Biochemist: The target is a DUF3006 domain-containing protein, possibly just one domain of it, and the binder is a nanobody.

Target sequence: MVSDGTYTAVVDRFEGELAVLLLEADGETVDELVLDGEELPEAGRHVDAVLTVTLVDGETQEFAYEVDQTETRSERAQRRFDSLSQRLPTDEDGSDST

Starting nanobody: QVQLVESGGGLVQAGGSLRLSCAASGFTSSIKTMGWYRQAPGKEREFVAAIIVPGGLTYYADSVKGRFTISRDNAKNTVYLQMNSLKPEDTAVYYCAVSGGTVIRLPEFYKYWGQGTQVTVSS

The two are predicted to dock like this:
């Protein structure tokens, strides 16, 4: 069921100036969302970018690039890598600006 | 008073053509997506086609791709569905719907719906 609220959207592809995003609810794709690529935050203007979409009164309102969700998944992968490696690598802050 | 008025339905022989129109009026905010759905007796309402107002991108259900064409007249807030090579399976009530957002297929995101126009395709 899709109603007022916040949803995850993932950039699937670009068709000219338009971005096509996959709208997700509960981890499942439920629809597509099409908008001008310029409406996306600059950091989210690439395939596989994860964004939050806010729907109010049945209409799309805002988009936000989800840095924390991306960073949480990246941190988990780094911990698994570190536990398998010979030495703990030195992490560099802000190298990918997430 | 938001109103959607469909027209152009009727009875046609298989292989024939019909053109549906939907005029939208009474809107105070921008329409961003206009679409067509259909419902046959005993079946759920299904997506047929949509056009995205910004950029003019169009989408079609696989079952109508290549036979149906959606188009739009921006000056009149009117959307058209040209239906060619009609088959008995296309028999249904056709509904026009509009949204202020750009979600394509889920009917829950279409806030306004027309009353429907009957299309009957006979052999």
């Amino acid at each position: 069921m899709v109603s007022d609220g916040t949803y995850t959207a993932v950039v699937d592809r670009f068709e000219g100036e338009l971005a096509v995003l996959l709208l997700e609810a509960d981890g499942e794709t439920v629809d597509e969302l099409v908008l001008d690529g310029e409406e996306l935050p600059e950091a989210g203007r690439h395939v596989d970018a994860v964004l939050t979409v806010t729907l109010v009164d049945g209409e799309t309102q805002e988009f936000a690039y989800e840095v924390d969700q991306t960073e949480t998944r990246s941190e988990r992968a780094q911990r698994r890598f570190d536990s398998l490696s010979q030495r703990l690598p030195t992490d560099e802050d802000g190298s990918d600006s997430t | 008073q938001v109103q959607l008025v469909e027209s152009g339905g009727g009875l046609v022989q298989a292989g024939g053509s019909l053109r549906l129109s939907c005029a939208a009026s009474g809107f105070t905010s921008s329409i961003k997506t206009m679409g067509w759905y259909r419902q046959a007796p005993g079946k759920e309402r299904e997506f047929v086609a949509a056009i995205i107002v910004p950029g003019g991108l169009t989408y079609y259900a696989d079952s109508v791709k290549g036979r149906f064409t959606i188009s739009r007249d921006n000056a009149k807030n009117t959307v058209y569905l040209q239906m060619n090579s009609l088959k008995p399976e296309d028999t249904a009530v056709y509904y026009c719907a509009v949204s202020g957002g750009t979600v394509i297929r889920l009917p829950e995101f279409y806030k306004y719906w027309g009353q429907g126009t009957q299309v009957t395709v006979s052999s």

Where do they meet?

Structural biologist: Mainly along the target strand from V30 to V34, which mixes acidic and hydrophobic side chains, with target L18, L23, L55 and D57 also involved. Numbering is sequential along each chain, with no antibody scheme. Every structure and effect on binding here is a computed prediction, not a measurement.

Biochemist: What do the binder replacements T102K and F109H do?

Structural biologist: Both sit in CDR3, where T102 hydrogen-bonds to the backbone of target V34 and F109 rests against target L23 and L55. Predicted affinity is lower, and the variant cannot be placed reliably. Lysine may crowd the strand, or histidine may suit the leucines poorly.

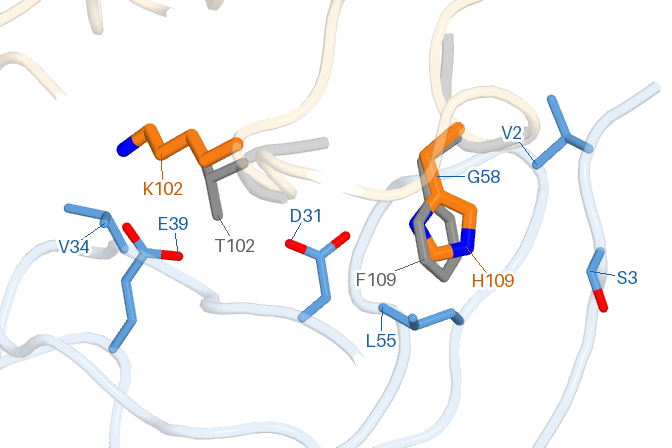
T102K and F109H near target V34 and L55, with old side chains gray, new ones orange and target residues blue. Here and below, any dashes link polar atoms that lie close in one sampled model; the description keeps to bonds found in a majority of the models.

Biochemist: How about Y59T with R105K?

Structural biologist: Y59 in CDR2 touches target V34, while R105 in CDR3 forms a salt bridge with target E32 and a backbone hydrogen bond to target D31. The variant comes out behind in the prediction, with no dependable arrangement. Lysine keeps the charge, so its shorter reach or the lost aromatic ring could be responsible.

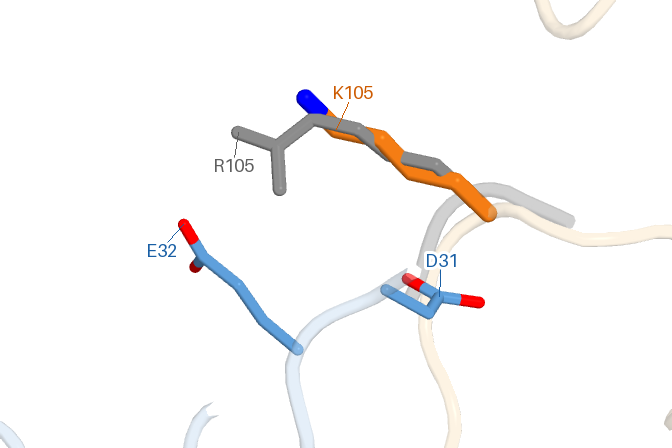
R105K beside target D31 and E32.

Biochemist: And L106S alone?

Structural biologist: L106 in CDR3 lies against target V30 and D31, and its backbone bonds to the latter. Predicted affinity is about the same, so the parent stays. Serine keeps that bond and adds its own to target D31, while binder Y59 gains contact with target E32. A polar contact seems to compensate for the lost packing.

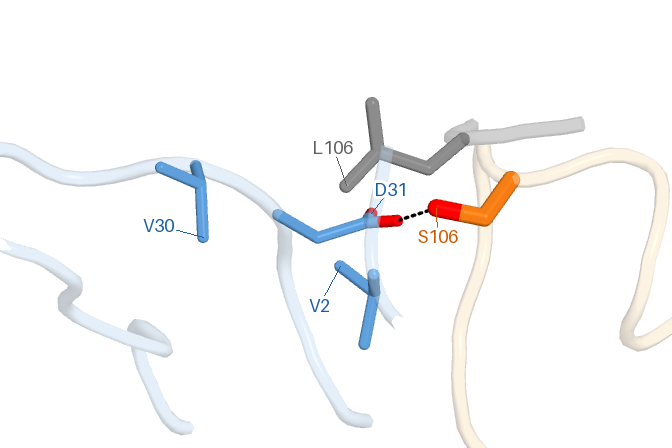
L106S with target V2, V30 and D31.

Biochemist: What happens with L57R and I104V?

Structural biologist: L57 in CDR2 touches target L18 and V34. I104 in CDR3 pairs its backbone with target E32 and leans on target E32 and V34. Together the replacements are predicted to weaken binding, and the docking becomes uncertain. Both plausibly reduce the hydrophobic cover around target V34.

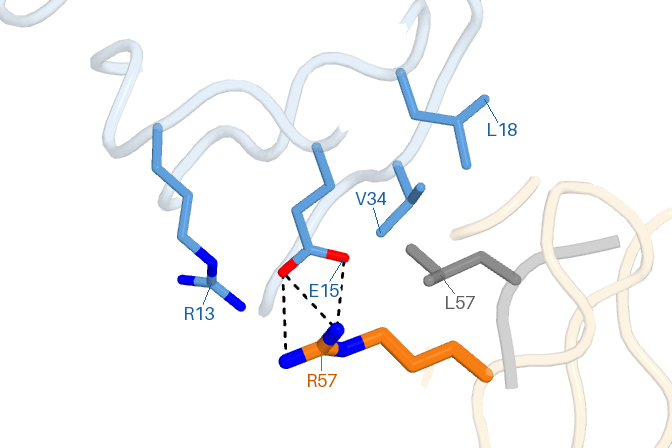
L57R among target R13, E15, L18 and V34.

Biochemist: What about V103D with F109V?

Structural biologist: V103 in CDR3 contacts target L23 and D31, and F109 contacts target L23 and L55. This is a poorer predicted binder, without a trustworthy pose. Aspartate would put a negative charge between a leucine and another acid, though shrinking binder position 109 may also matter.

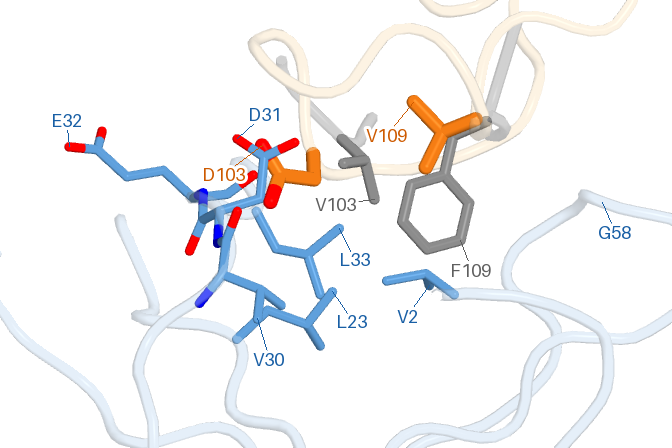
V103D and F109V laid onto the parent's pose, near target L23, D31 and L33.

Biochemist: And L57V with F109I?

Structural biologist: L57 meets target L18 and V34, and F109 meets target L23 and L55. Predicted affinity is lower, and the new contacts are too uncertain to read. Both side chains stay hydrophobic, so size or shape probably counts at one position at least.

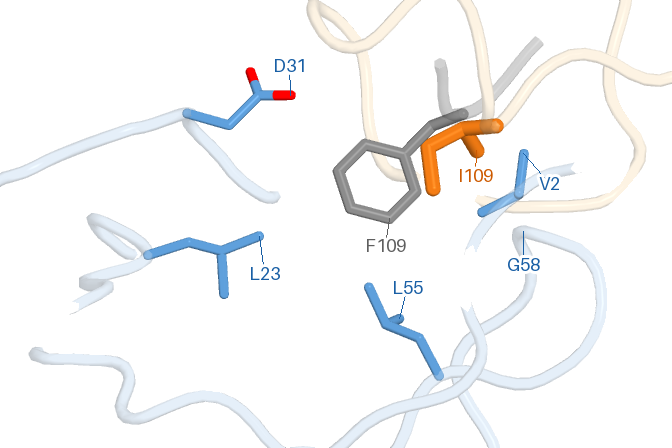
F109I near target V2, L23 and L55.

Biochemist: What does P54Y do?

Structural biologist: P54 in CDR2 only grazes target L18. The variant comes out about level in the prediction and is not kept. Tyrosine does settle against that leucine, but the added contact brings no evident benefit.

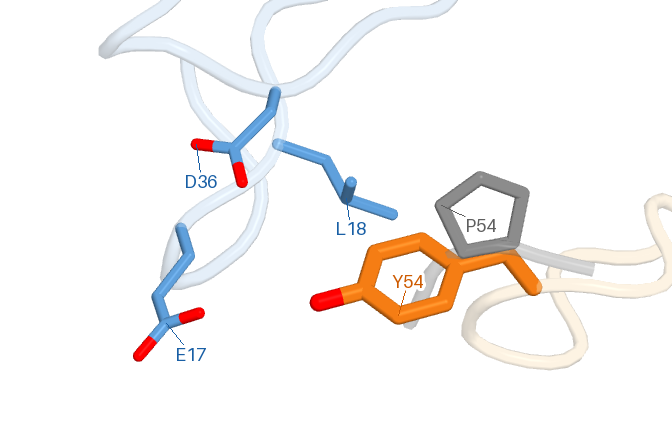
P54Y beside target E17, L18 and D36.

Biochemist: How does L106F fare?

Structural biologist: It replaces the leucine lying on target V30 and D31, and is predicted to weaken binding. No reliable pose emerges. Since serine is tolerated here, the likely difficulty is fitting a bulky, rigid ring.

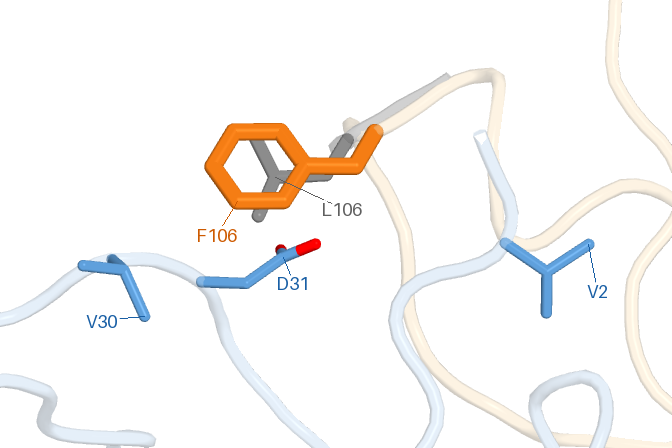
L106F with target V2, V30 and D31.

Biochemist: What of Y59F with G101I?

Structural biologist: Y59 touches target V34, while G101 in CDR3 has no consistent partner. Predicted affinity is higher, and this variant becomes the parent. F59 keeps its predecessor's contact, and I101 nestles against target L55 and G58 through Q61. Binder G100 now pairs backbones with target G58 and binder T102 hydrogen-bonds to target Q61, although V103 leaves target D31. Isoleucine filling unused space is the likelier explanation, but the two replacements are not separated.

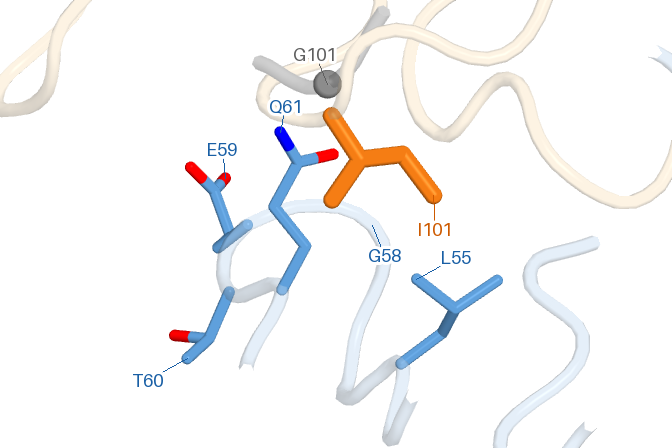
G101I with target L55, G58, E59, T60 and Q61.

Biochemist: What does K111H do on that parent?

Structural biologist: K111 in CDR3 forms salt bridges with target D57 and E59 and touches target V2. The variant comes out behind in the prediction. Histidine merely brushes target G58, and binder positions 100 to 102 lose some of their new contacts. Being shorter and mostly neutral, it probably cannot serve these acids as lysine does.

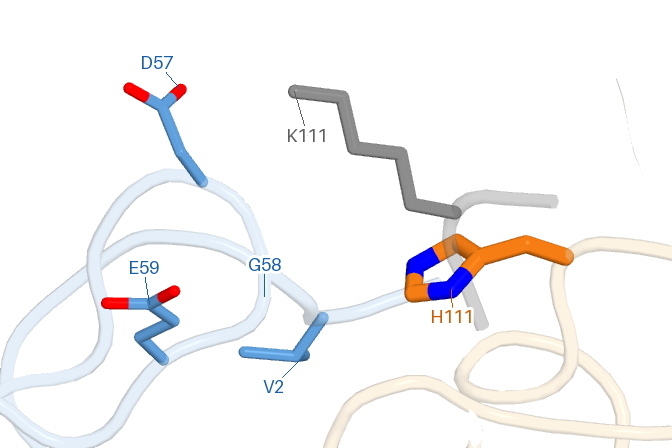
K111H near target V2, D57, G58 and E59.

Biochemist: And I52N?

Structural biologist: I52 in CDR2 rests on target V34. The variant is a better predicted binder and becomes the parent. Asparagine keeps the contact and adds a hydrogen bond to that valine's backbone, while binder V103 gains contact with target L33, and I104 with target V34. The amide likely satisfies an exposed polar group on the strand.

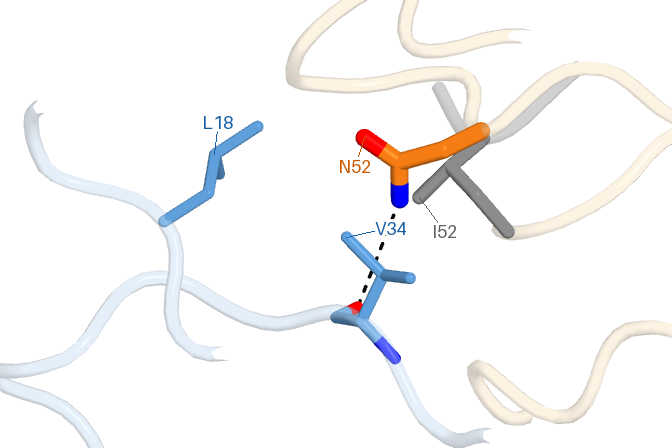
I52N beside target L18 and V34.

Biochemist: What about I104L?

Structural biologist: I104 makes backbone hydrogen bonds with target D31 and E32 and lies across target E32 and V34. Predicted affinity is lower. Leucine loses the bond to target D31 and the packing against target E32. Isoleucine's branching close to the backbone may better suit an extended strand.

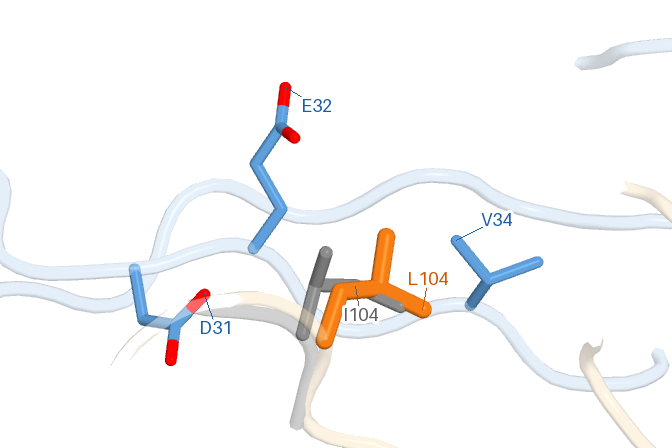
I104L with target D31, E32 and V34.

Biochemist: How do G100R and E108Y fare together?

Structural biologist: Both CDR3 residues pair through their backbones, G100 with target G58 and E108 with target S3. The variant comes out ahead in the prediction and is the new parent. In place of those bonds, R100 forms a salt bridge with target E59, and Y108 lies along target S3 and D4, hydrogen-bonding to the aspartate. Binder R105 and L106 gain contacts, while F109 and K111 lose some. Adding a positive charge and removing a negative one plausibly suits this acidic surface, though neither replacement can take the credit alone.

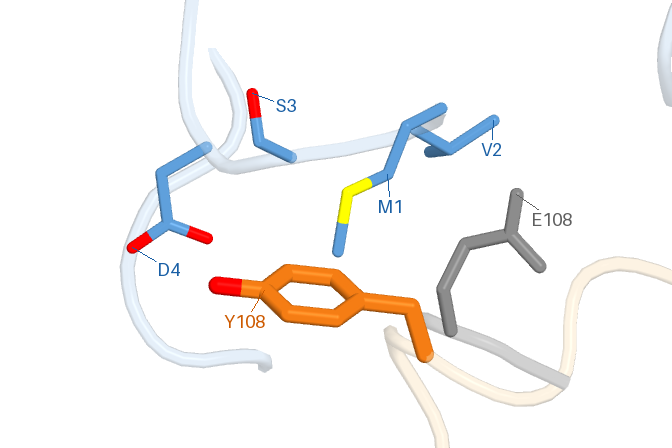
E108Y beside target M1, V2, S3 and D4.

Biochemist: What happens with I101D and I104F?

Structural biologist: I101 covers target G58 through Q61, and I104 holds target D31, E32 and V34. Predicted affinity is far lower. D101 touches target E59 and hydrogen-bonds to target T60, but binder T102 loses target Q61. F104 retains only packing against target E32, without the backbone bonds. An acid beside target E59 and a ring disturbing the strand pairing could both be costly.

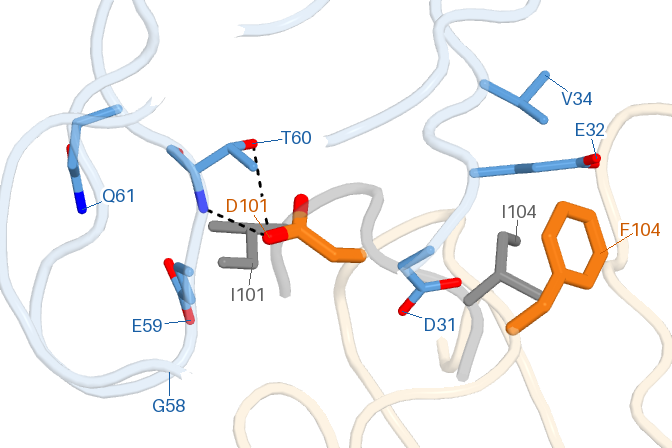
I101D and I104F with target E32, V34, E59, T60 and Q61.

Biochemist: And I104L on the current parent?

Structural biologist: I104 has the same hold on target D31, E32 and V34, and this time the variant is a much poorer predicted binder. Leucine keeps both backbone bonds but loses its packing against target E32 and V34, and binder R105 no longer leans on that glutamate. Side-chain fit therefore seems important even when the backbone pairing survives.

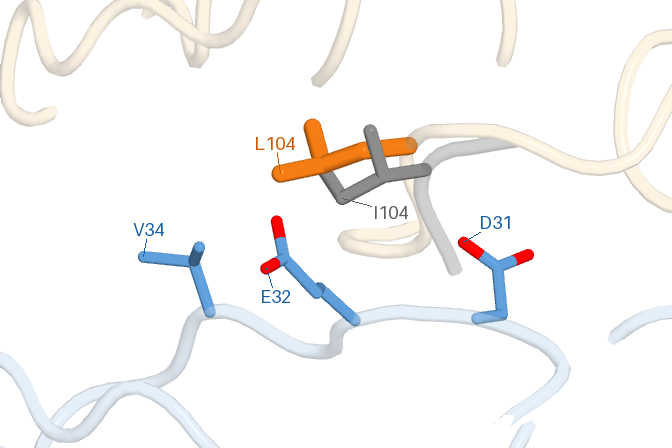
I104L beside target D31, E32 and V34.

Biochemist: What about I101W with Y112L?

Structural biologist: I101 spans target G58 through Q61, and Y112 in CDR3 hydrogen-bonds to target E59. The pair is predicted to weaken binding greatly. Tryptophan touches only target G58 and E59, and L112 finds no lasting partner. Binder Y108 also loses target D4, and K111 loses target D57. The indole may be too large, the missing hydroxyl may matter, or both.

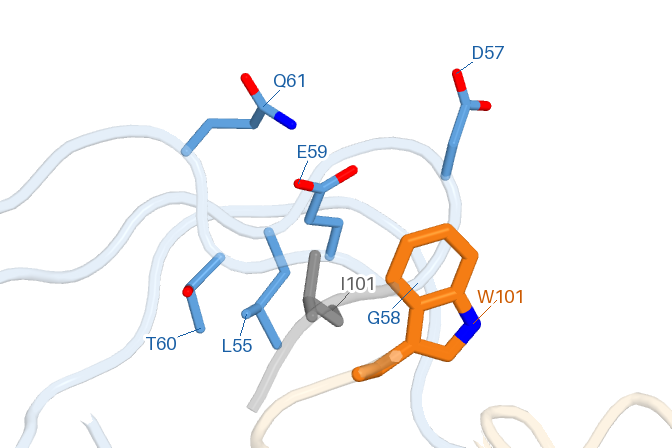
I101W near target G58, E59, T60 and Q61.

Biochemist: And R100H with I101N?

Structural biologist: R100 has its salt bridge to target E59, next to I101 on target G58 through Q61. The variant comes out behind in the prediction. Histidine makes no consistent contact, asparagine touches target G58 and bonds to the backbone of target D57, and binder T102 loses target Q61. The new bond apparently cannot repay the lost charge pairing and packing.

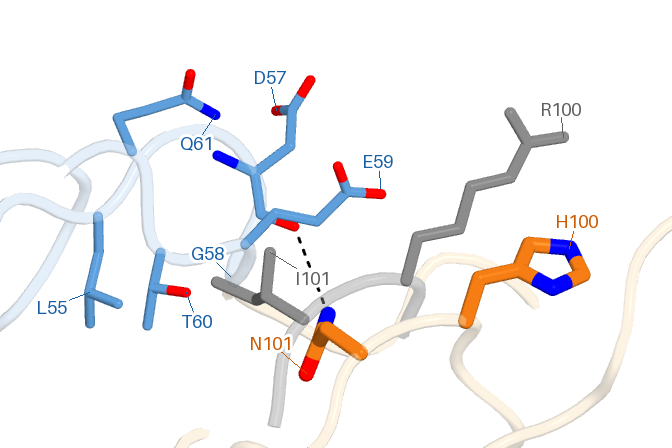
R100H and I101N near target D57, G58, E59 and Q61.

Biochemist: Which design is best overall?

Structural biologist: The one carrying I52N, Y59F, G100R, G101I and E108Y. Its predicted affinity is far higher than the starting nanobody's, with moderate confidence in the modelled interface.

Its sequence: QVQLVESGGGLVQAGGSLRLSCAASGFTSSIKTMGWYRQAPGKEREFVAAINVPGGLTFYADSVKGRFTISRDNAKNTVYLQMNSLKPEDTAVYYCAVSRITVIRLPYFYKYWGQGTQVTVSS

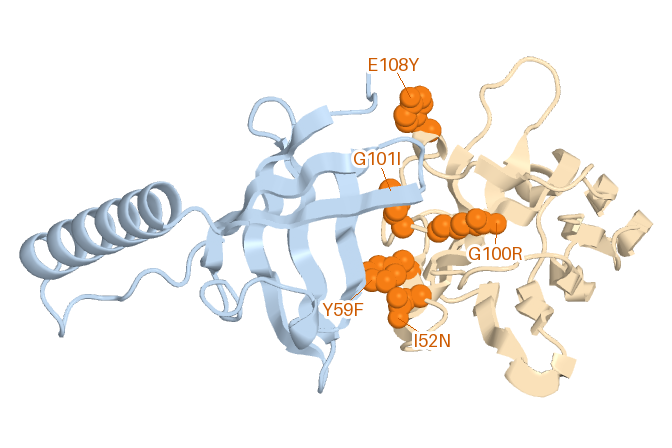
The final complex, with the target pale blue, the binder pale orange and side chains that differ from the start as orange spheres.

Biochemist: So what does this target want from a binder?

Structural biologist: The predictions favor a CDR3 whose residues 102 to 106 run along target D31 to V34, held by backbone hydrogen bonds. Binder position 104 prefers isoleucine to even its isomer leucine. In CDR2, asparagine at 52 bonds to the same strand, while L57 and F59 supply hydrophobic cover.

On the evidence of paired replacements, they also favor a medium-sized hydrophobic side chain at binder position 101, arginine at 100, tyrosine at 108 and phenylalanine at 109. The target's acids appear best met by positive charges and hydrogen-bond donors, including binder R105, K111 and Y112.

Serine at binder position 106 and tyrosine at 54 are tolerated without gain. The predictions argue against phenylalanine at 106 and histidine at 111 and, less certainly because other replacements accompany them, against acids at 101 or 103 and large rings at 101 or 104.